# Antibody contacts with a Naegleria adaptor protein

The target was late endosomal/lysosomal adaptor and MAPK and MTOR activator 5 from Naegleria.

Target sequence: MDESVKQLNQQVQSQEEEILGYCCADNNGFCINSFGNLENNAEATSGYIRGILKRANRLALSNGQSNPVVVVECDSTKYILQSQDNANVCVVRKSSQNNLSSESEQEKE

Starting antibody Fv, numbered sequentially along each chain: VH: QVQLQQPGAELVKPGASVKLSCKASGYTFTDHNIHWVKQRPGHGLEWIGEINPKNGKTNYNEKIQKKATLTADKSSSTAFMQLSSLTSEDSAVYYCARLFNPFDDNVWGAGTTVTVSS VL: DILLTQSPAILSVSPGERVSFSCRASQSSKSPVHWYQQRTNGSPRLLIKYMYLLNSGIPSRFSGSGSGTDFTLSINSVESEDIANYYCQQSDKGLMTFGSGTKLEIK

Folding the sequences together gives this model.
């Protein structure tokens, strides 16, 4: 067994708040800006981001509420989305219960 | 209602150490990291580091000389920063803060003014 | 080292004018930028998050824009309460970095 595997537990792990990816779409679904793990698929992702937020905003508005924050929770990652004016923003983080690099979260019982 | 409480001032002698406190209230202390930021008079903001109160793991700014040791006490919901071997360059306001995650409220303490003087 | 370059160091404008604050990130830094206000003797206050989103409770005269590594904070009609220092901020690979700051003065 390579010693490098054991060394992973000694590194200071970045906290849950570090962004894995970022993408912002305009109201037409075109990418304004993207970083991290959303860069490689930015144009398709921008369309999805806008589509999700358009529907969520309509739901909130039809119930007398302002634009919501939308969370899509997956096994290892979550997507947090919010829109304002012409900006439709998506931030990707590690799941709050599963860290992508979490070797330290061994549940003993 | 989320608050980070810091003492207002500390006067210390050169070469000594000081331990600054940051008491959290209004939320579950272990759910968010605590960040520490230095600001010398007339200067900008300098990030010192952060601590995860759940497991005690720390992350320090590699670009500056290490003067700080971060700890957290779950039972008192308090984060601490110890500054060692103080010089006049360490005279500053020290803030603790909770990050916006990503759309949660950003919360800052009022800061502790540390004065290193003989 | 500063990864975020803010210019100019001081902006001096009349009440009601539009003002813009510039922040430039290094080409190797691939993260969104956030903007803070700090009034004299006050703690930093988050204004704009993730480049474009106005933080809760912040007046609509504030806005964020930019693309690539060039970012801008704007106030479309400056008020006396806007006298403060303004900082851009970025977190990348576990390192949080603040810009050098721009002081806004009202004349």

All structures and effects described here were predicted, and none was measured.

## The heavy-chain loops and their light-chain neighbours

In trial 1, the binder with heavy-chain Asn101 to Asp and light-chain Met51 to Glu was predicted to underperform the starting design by far. Asn101 had grazed target Glu17 and Arg93, and Met51 had rested against target Tyr22. The variant could not be placed reliably, but added negative charge plausibly suited neither a glutamate nor an aromatic neighbour.

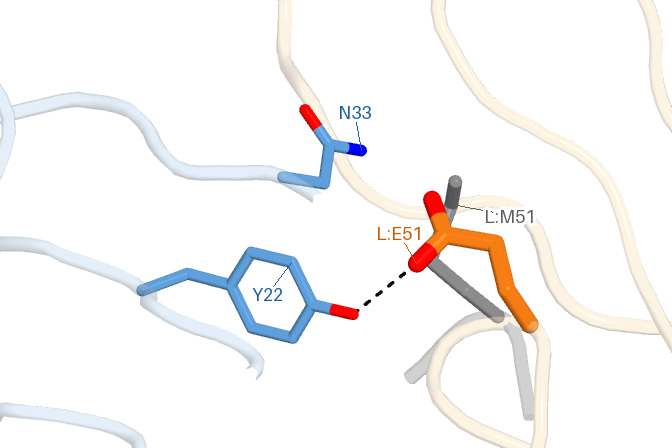
Light-chain Met51 to Glu is shown with target Tyr22 and Asn33, the old side chain in gray, the new in orange and the target residues in blue. Only one of the repeated predictions is pictured each time, with dashes for its possible hydrogen bonds; some don't hold up in repeat predictions, and the text doesn't count them.

After heavy-chain Asn33 to Glu, heavy-chain Phe103 to Gln and light-chain Ser91 to Arg in trial 2, the binder showed a predicted gain in affinity and became the working design. Its position shifted, and Arg91 formed a salt bridge with target Glu18, where serine had made no lasting contact. Position 33 traded a hydrogen bond to target Gln15 for a backbone hydrogen bond with Glu17, despite the like charges. Gln103 lay against target Val71 and Ile80, whereas phenylalanine had covered Val69 and Ile80 through Gln82. The charge pairing was a plausible benefit, though no replacement was isolated.

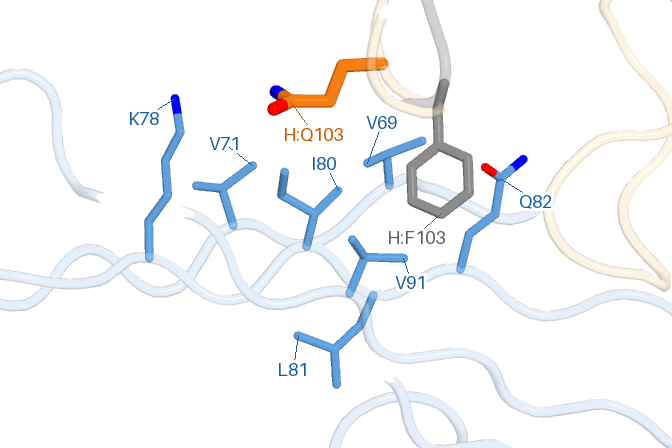
Heavy-chain Phe103 to Gln is shown with target Val69, Val71, Lys78, Ile80, Leu81, Gln82 and Val91.

Carrying heavy-chain Asn55 to Tyr and light-chain Gly94 to Leu in trial 3, the binder was severely impaired in predicted binding. Tyr55, replacing a residue without stable contacts, only brushed the target. Leu94 lost glycine's backbone hydrogen bond to target Glu18, perhaps because a side chain restricted the loop's shape.

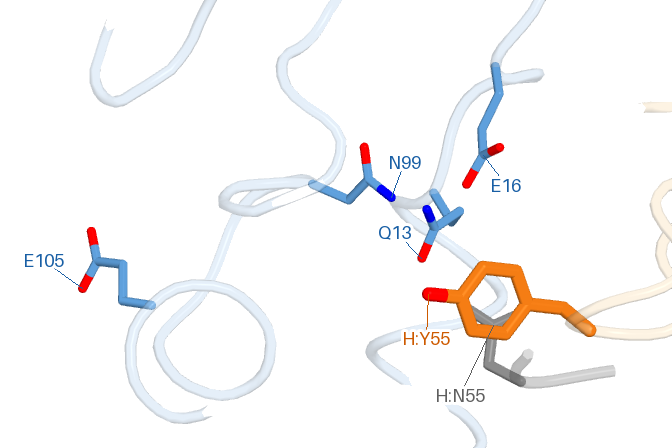
Heavy-chain Asn55 to Tyr is shown with target Gln13, Glu16, Asn99 and Glu105.

## Light-chain Tyr52 and the target strands

In trial 4, the complex bearing heavy-chain Asn59 to Ser and light-chain Tyr52 to Glu was predicted to be much looser than that of the working design. Asn59 had been peripheral, but Tyr52 had covered target Cys24 and Ala87 and hydrogen-bonded to target Asn33. No dependable arrangement emerged, and a carboxylate probably fitted this largely nonpolar patch poorly.

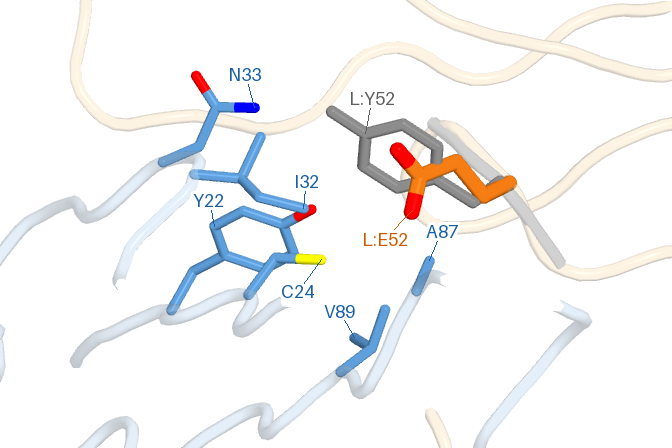
Light-chain Tyr52 to Glu, overlaid on the earlier design's pose, is shown with target Tyr22, Cys24, Ile32, Asn33, Ala87 and Val89.

For the trial 5 variant, with heavy-chain Glu33 to Asn and light-chain Tyr52 to Phe, computed affinity fell. The binder moved, and position 33 bonded to target Ser14 instead of Glu17. Phe52 kept the nonpolar contacts and added target Ile32 and Val89, but lacked the hydroxyl for bonding to target Asn33.

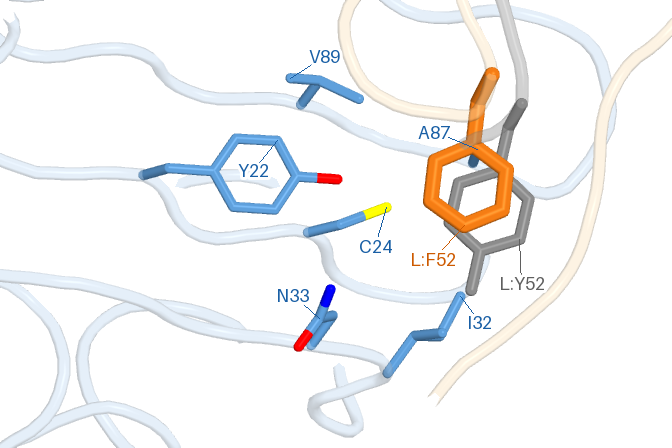
Light-chain Tyr52 to Phe is shown with target Tyr22, Cys24, Ile32, Asn33, Ala87 and Val89.

With heavy-chain Leu99 to Pro, light-chain Ser31 to Gly and light-chain Tyr52 to Ser introduced in trial 6, predicted affinity fell steeply. The variant's placement was uncertain. Serine was presumably too short to replace Tyr52's ring or reach its bonding partner. Glycine also removed the side chain beside target Phe35, and proline may have distorted the heavy-chain loop near target Glu17.

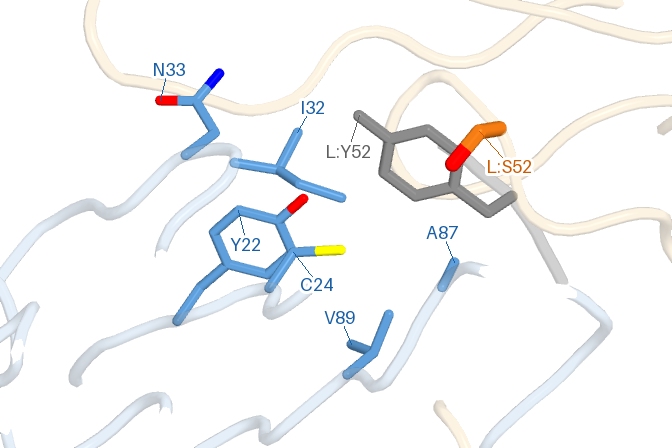
Light-chain Tyr52 to Ser is shown with target Tyr22, Cys24, Ile32, Asn33, Ala87 and Val89.

## The acidic loop and the strand around target Ile80

In trial 7, the binder with heavy-chain Glu33 to Lys, heavy-chain Phe100 to Pro and light-chain Leu54 to Gln roughly matched the working design in predicted affinity. Lys33 turned a like-charge encounter with target Glu17 into a salt bridge, and Gln54 sat closer against target Gln84. However, the backbone bond at position 33 disappeared, as did Phe100's faint contact with Glu17 and light-chain Ser31's contact with target Phe35. Gains and losses may have cancelled, and the replacements were not kept.

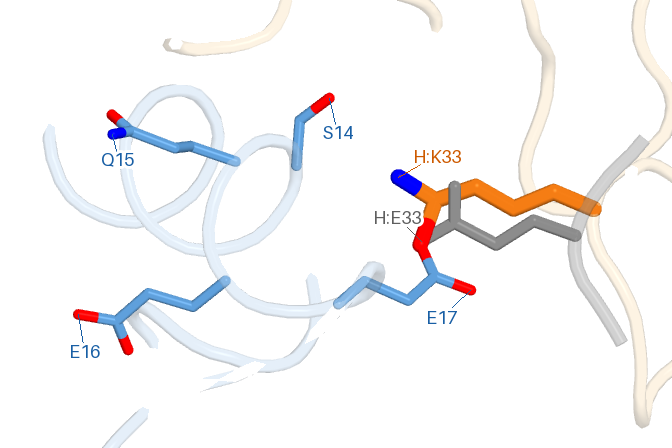
Heavy-chain Glu33 to Lys is shown with target Ser14, Gln15, Glu16 and Glu17.

After heavy-chain Leu99 to Ile and Gln103 to Ala in trial 8, the binder showed a predicted loss in affinity. Ile99 gave up a marginal contact with target Glu17, and the binder shifted. Glutamine had lain against target Val71 and Ile80, while alanine scarcely reached Val69 and Ile80, suggesting that it left this surface underfilled.

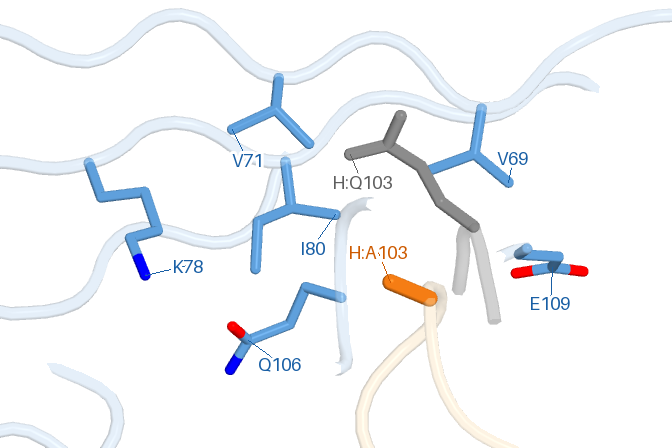
Heavy-chain Gln103 to Ala is shown with target Val69, Val71, Lys78, Ile80, Gln106 and Glu109.

Carrying light-chain Leu54 to Met and Gly94 to Ala in trial 9, the binder was impaired in predicted binding. Met54 strengthened a slight contact with target Gln84 and added a backbone hydrogen bond. Yet Ala94, like leucine before it, lost the bond to target Glu18, and heavy-chain Glu33 again lost its bond to Glu17. Even a methyl group at position 94 seemed unwelcome.

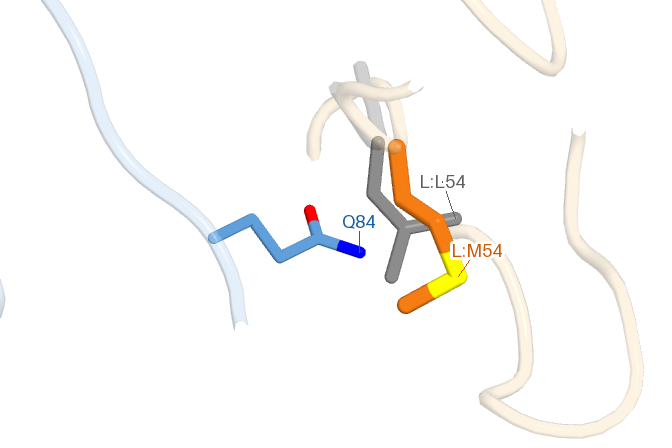
Light-chain Leu54 to Met is shown with target Gln84.

In trial 10, the complex bearing heavy-chain Glu33 to Asn and light-chain Ser31 to Gly was predicted to be about as tight as that of the working design, which was retained. Position 33 moved its backbone bond from target Glu17 to Glu16, and Gly31 only skimmed target Phe35. This tolerance suggested that the Tyr52 replacements had contributed to the losses in trials 5 and 6.

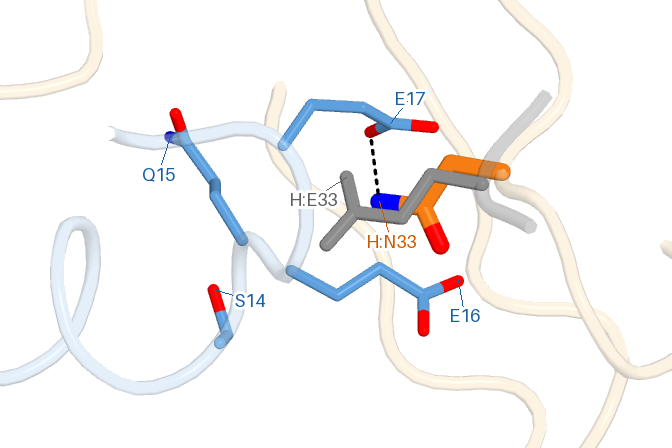
Heavy-chain Glu33 to Asn is shown with target Ser14, Gln15, Glu16 and Glu17.

For the trial 11 variant, with heavy-chain Pro102 to Met and light-chain Ser31 to Met, computed affinity rose, making it the new working design. Met102 kept proline's contacts with target Ile80 and Val91 and extended to Leu81 and Gln82. Met31 lay against target Ile19, whereas serine had met Phe35. Flexible nonpolar side chains probably filled these surfaces better, offsetting the lost contacts of heavy-chain Glu33 with Glu17 and Gln103 with Ile80.

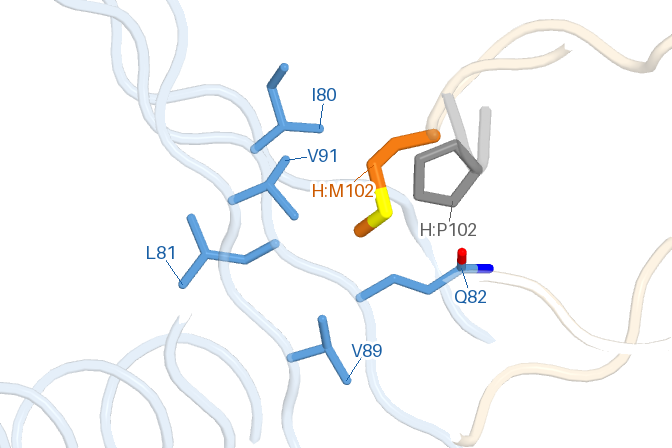
Heavy-chain Pro102 to Met is shown with target Ile80, Leu81, Gln82, Val89 and Val91.

## The surfaces around target Tyr22, Gln84 and Glu17

With heavy-chain Phe100 to Tyr and light-chain Tyr50 to Trp introduced in trial 12, predicted affinity fell sharply. Tyr100 lost a faint contact with target Glu17. Trp50 kept the backbone bond to target Tyr22 and the contact with Val91, and spread over Ile19 and Tyr22. However, the binder moved and heavy-chain His35 lost its hydrogen bond to Glu17, so the larger ring may have gained contact at the expense of overall fit.

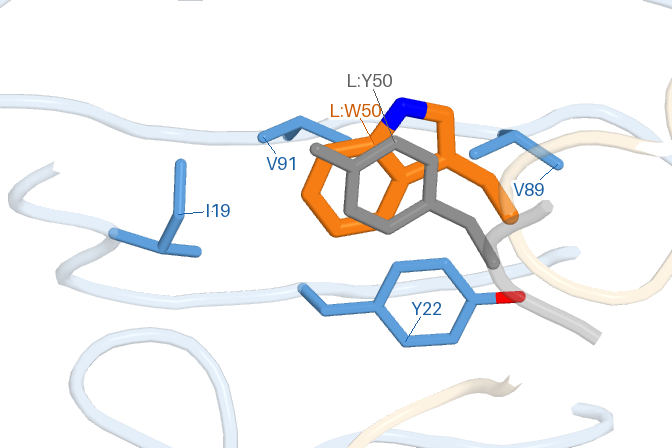
Light-chain Tyr50 to Trp is shown with target Ile19, Tyr22, Val89 and Val91.

In trial 13, the binder with heavy-chain Asp31 to Ser, light-chain Leu53 to Ala and light-chain Leu54 to Tyr was predicted to underperform the working design badly. Ser31 lost a slight contact with target Glu16, while Tyr54 preserved the interactions with target Gln84. Ala53 no longer reached target Val89, possibly removing a hydrophobic support. The binder shifted, breaking the hydrogen bonds of heavy-chain His35 and light-chain Tyr52.

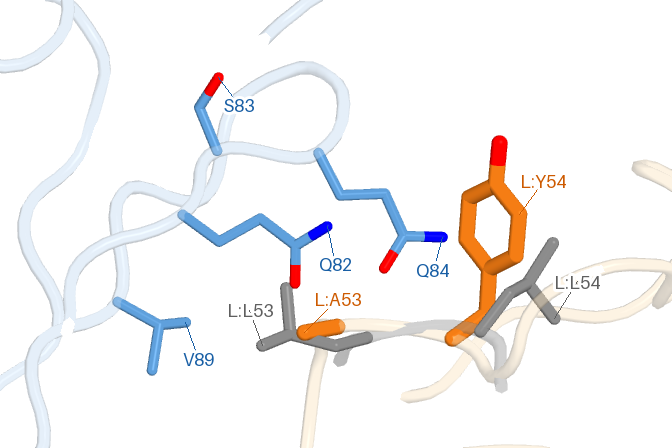
Light-chain Leu53 to Ala and Leu54 to Tyr are shown with target Gln82, Ser83, Gln84 and Val89.

After heavy-chain Glu33 to Gln, light-chain Lys30 to Ile and light-chain Pro32 to Tyr in trial 14, the binder showed a large predicted loss in affinity. Gln33 removed a like charge near target Glu16 and Glu17, and Ile30 settled against target Phe35. But where compact Pro32 had met target Ile19, Tyr22 and Phe35, tyrosine kept only Tyr22. Its bulk may have caused the accompanying shift, which again broke the heavy-chain His35 bond.

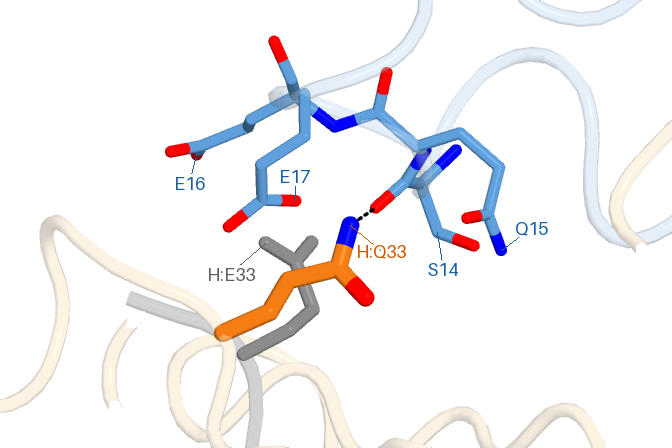
Heavy-chain Glu33 to Gln is shown with target Ser14, Gln15, Glu16 and Glu17.

Carrying heavy-chain His32 to Arg and Glu33 to Ser in trial 15, the binder was improved in predicted binding and became the working design. Histidine had only grazed target Glu16, whereas Arg32 lay against it and formed a salt bridge with Glu17. Ser33 made little contact but removed a negative charge beside both glutamates, and heavy-chain Asn101 gained a hydrogen bond to the Glu16 backbone. Together, the replacements appeared to complement the acidic loop.

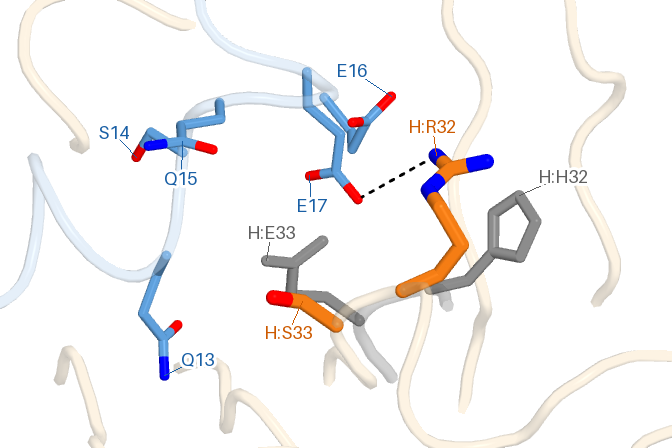
Heavy-chain His32 to Arg and Glu33 to Ser are shown with target Gln13, Ser14, Gln15, Glu16 and Glu17.

In trial 16, the complex bearing light-chain Leu53 to Gln and Leu54 to Gln was predicted to be looser than that of the working design. Gln53 still met target Val89 and exchanged packing against Gln82 for a hydrogen bond. Gln54 kept the backbone bond to target Gln84 but lost its close fit, and light-chain Phe71 left target Phe35. The new bond apparently did not repay the lost packing.

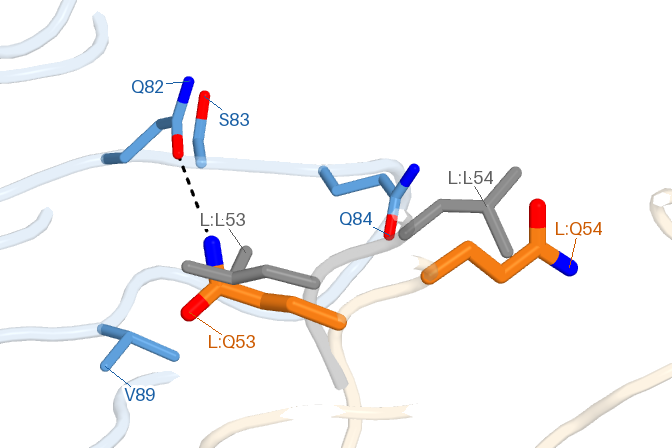
Light-chain Leu53 to Gln and Leu54 to Gln are shown with target Gln82, Ser83, Gln84 and Val89.

For the trial 17 variant, with heavy-chain Glu50 to Ser and light-chain Tyr50 to Phe, computed affinity fell greatly. Ser50 removed a like charge near target Glu17, and Phe50 retained tyrosine's contacts with target Tyr22 and Val91, so the local changes did not explain the result. The binder nevertheless moved, and heavy-chain Arg32 and His35 both lost their bonds to Glu17.

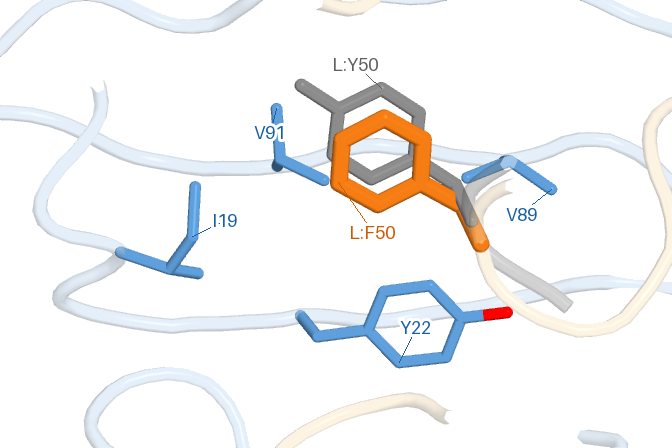
Light-chain Tyr50 to Phe is shown with target Ile19, Tyr22, Val89 and Val91.

With heavy-chain Asp31 to Val, heavy-chain Ser33 to Gly and light-chain Pro32 to Val introduced in trial 18, predicted affinity dropped substantially. Val32 kept proline's partners, and the heavy-chain replacements shed only slight contacts around the acidic loop. Again the binder shifted, and heavy-chain Arg32 and His35 lost their bonds to target Glu17. Altering the residues on both sides of Arg32 may have unsettled its loop.

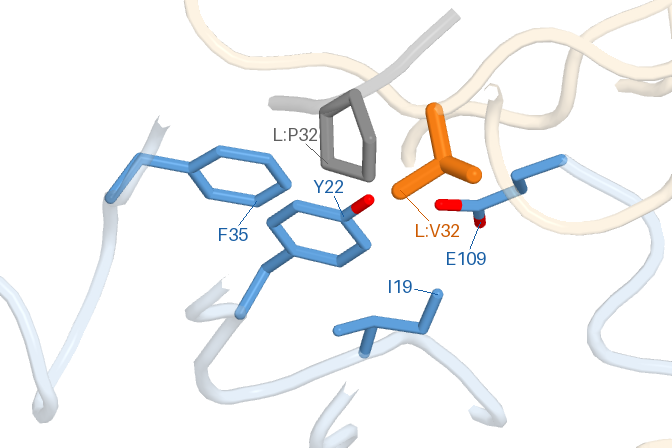
Light-chain Pro32 to Val is shown with target Ile19, Tyr22, Phe35 and Glu109.

## The interface as a whole

The best design came from trial 15 and was predicted to bind far better than the start, with a confidently modelled interface. It differed from the start at heavy-chain Arg32, Ser33, Met102 and Gln103 and light-chain Met31 and Arg91.

Final sequence: VH: QVQLQQPGAELVKPGASVKLSCKASGYTFTDRSIHWVKQRPGHGLEWIGEINPKNGKTNYNEKIQKKATLTADKSSSTAFMQLSSLTSEDSAVYYCARLFNMQDDNVWGAGTTVTVSS VL: DILLTQSPAILSVSPGERVSFSCRASQSSKMPVHWYQQRTNGSPRLLIKYMYLLNSGIPSRFSGSGSGTDFTLSINSVESEDIANYYCQQRDKGLMTFGSGTKLEIK

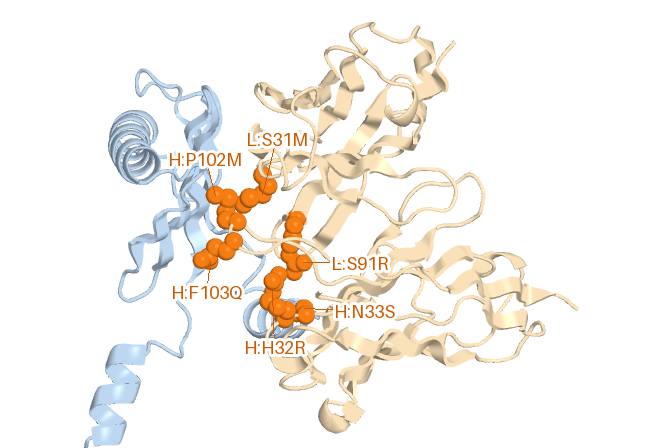
The final complex is shown with the target in pale blue, the binder in pale orange and side chains that differ from the start as orange spheres.

Although replacements were never tested singly, the predictions favored positive charges and hydrogen bonds at the target's Glu16 to Glu18 loop. Heavy-chain Arg32, His35 and Asn101 and light-chain Arg91 supplied these, supported by a backbone bond from light-chain Gly94. Heavy-chain position 33 tolerated several side chains and ended as a small, neutral one.

On the neighbouring surface, the predictions favored nonpolar packing. This meant methionine at heavy-chain 102 against target Ile80 and Val91, and, in the light chain, Met31 and Pro32 around Ile19, Met51 against Tyr22, Leu53 against Val89 and Leu54 beside Gln84. They also favored keeping light-chain Tyr50 and Tyr52, the latter combining an aromatic ring with a hydrogen bond to target Asn33.

The predictions disfavored designs with acidic residues at light-chain 51 or 52, a side chain at light-chain 94, or alanine at light-chain 53 or heavy-chain 103. Above all, they disfavored shifts that pulled heavy-chain His35 from target Glu17, a loss that new contacts elsewhere never made good.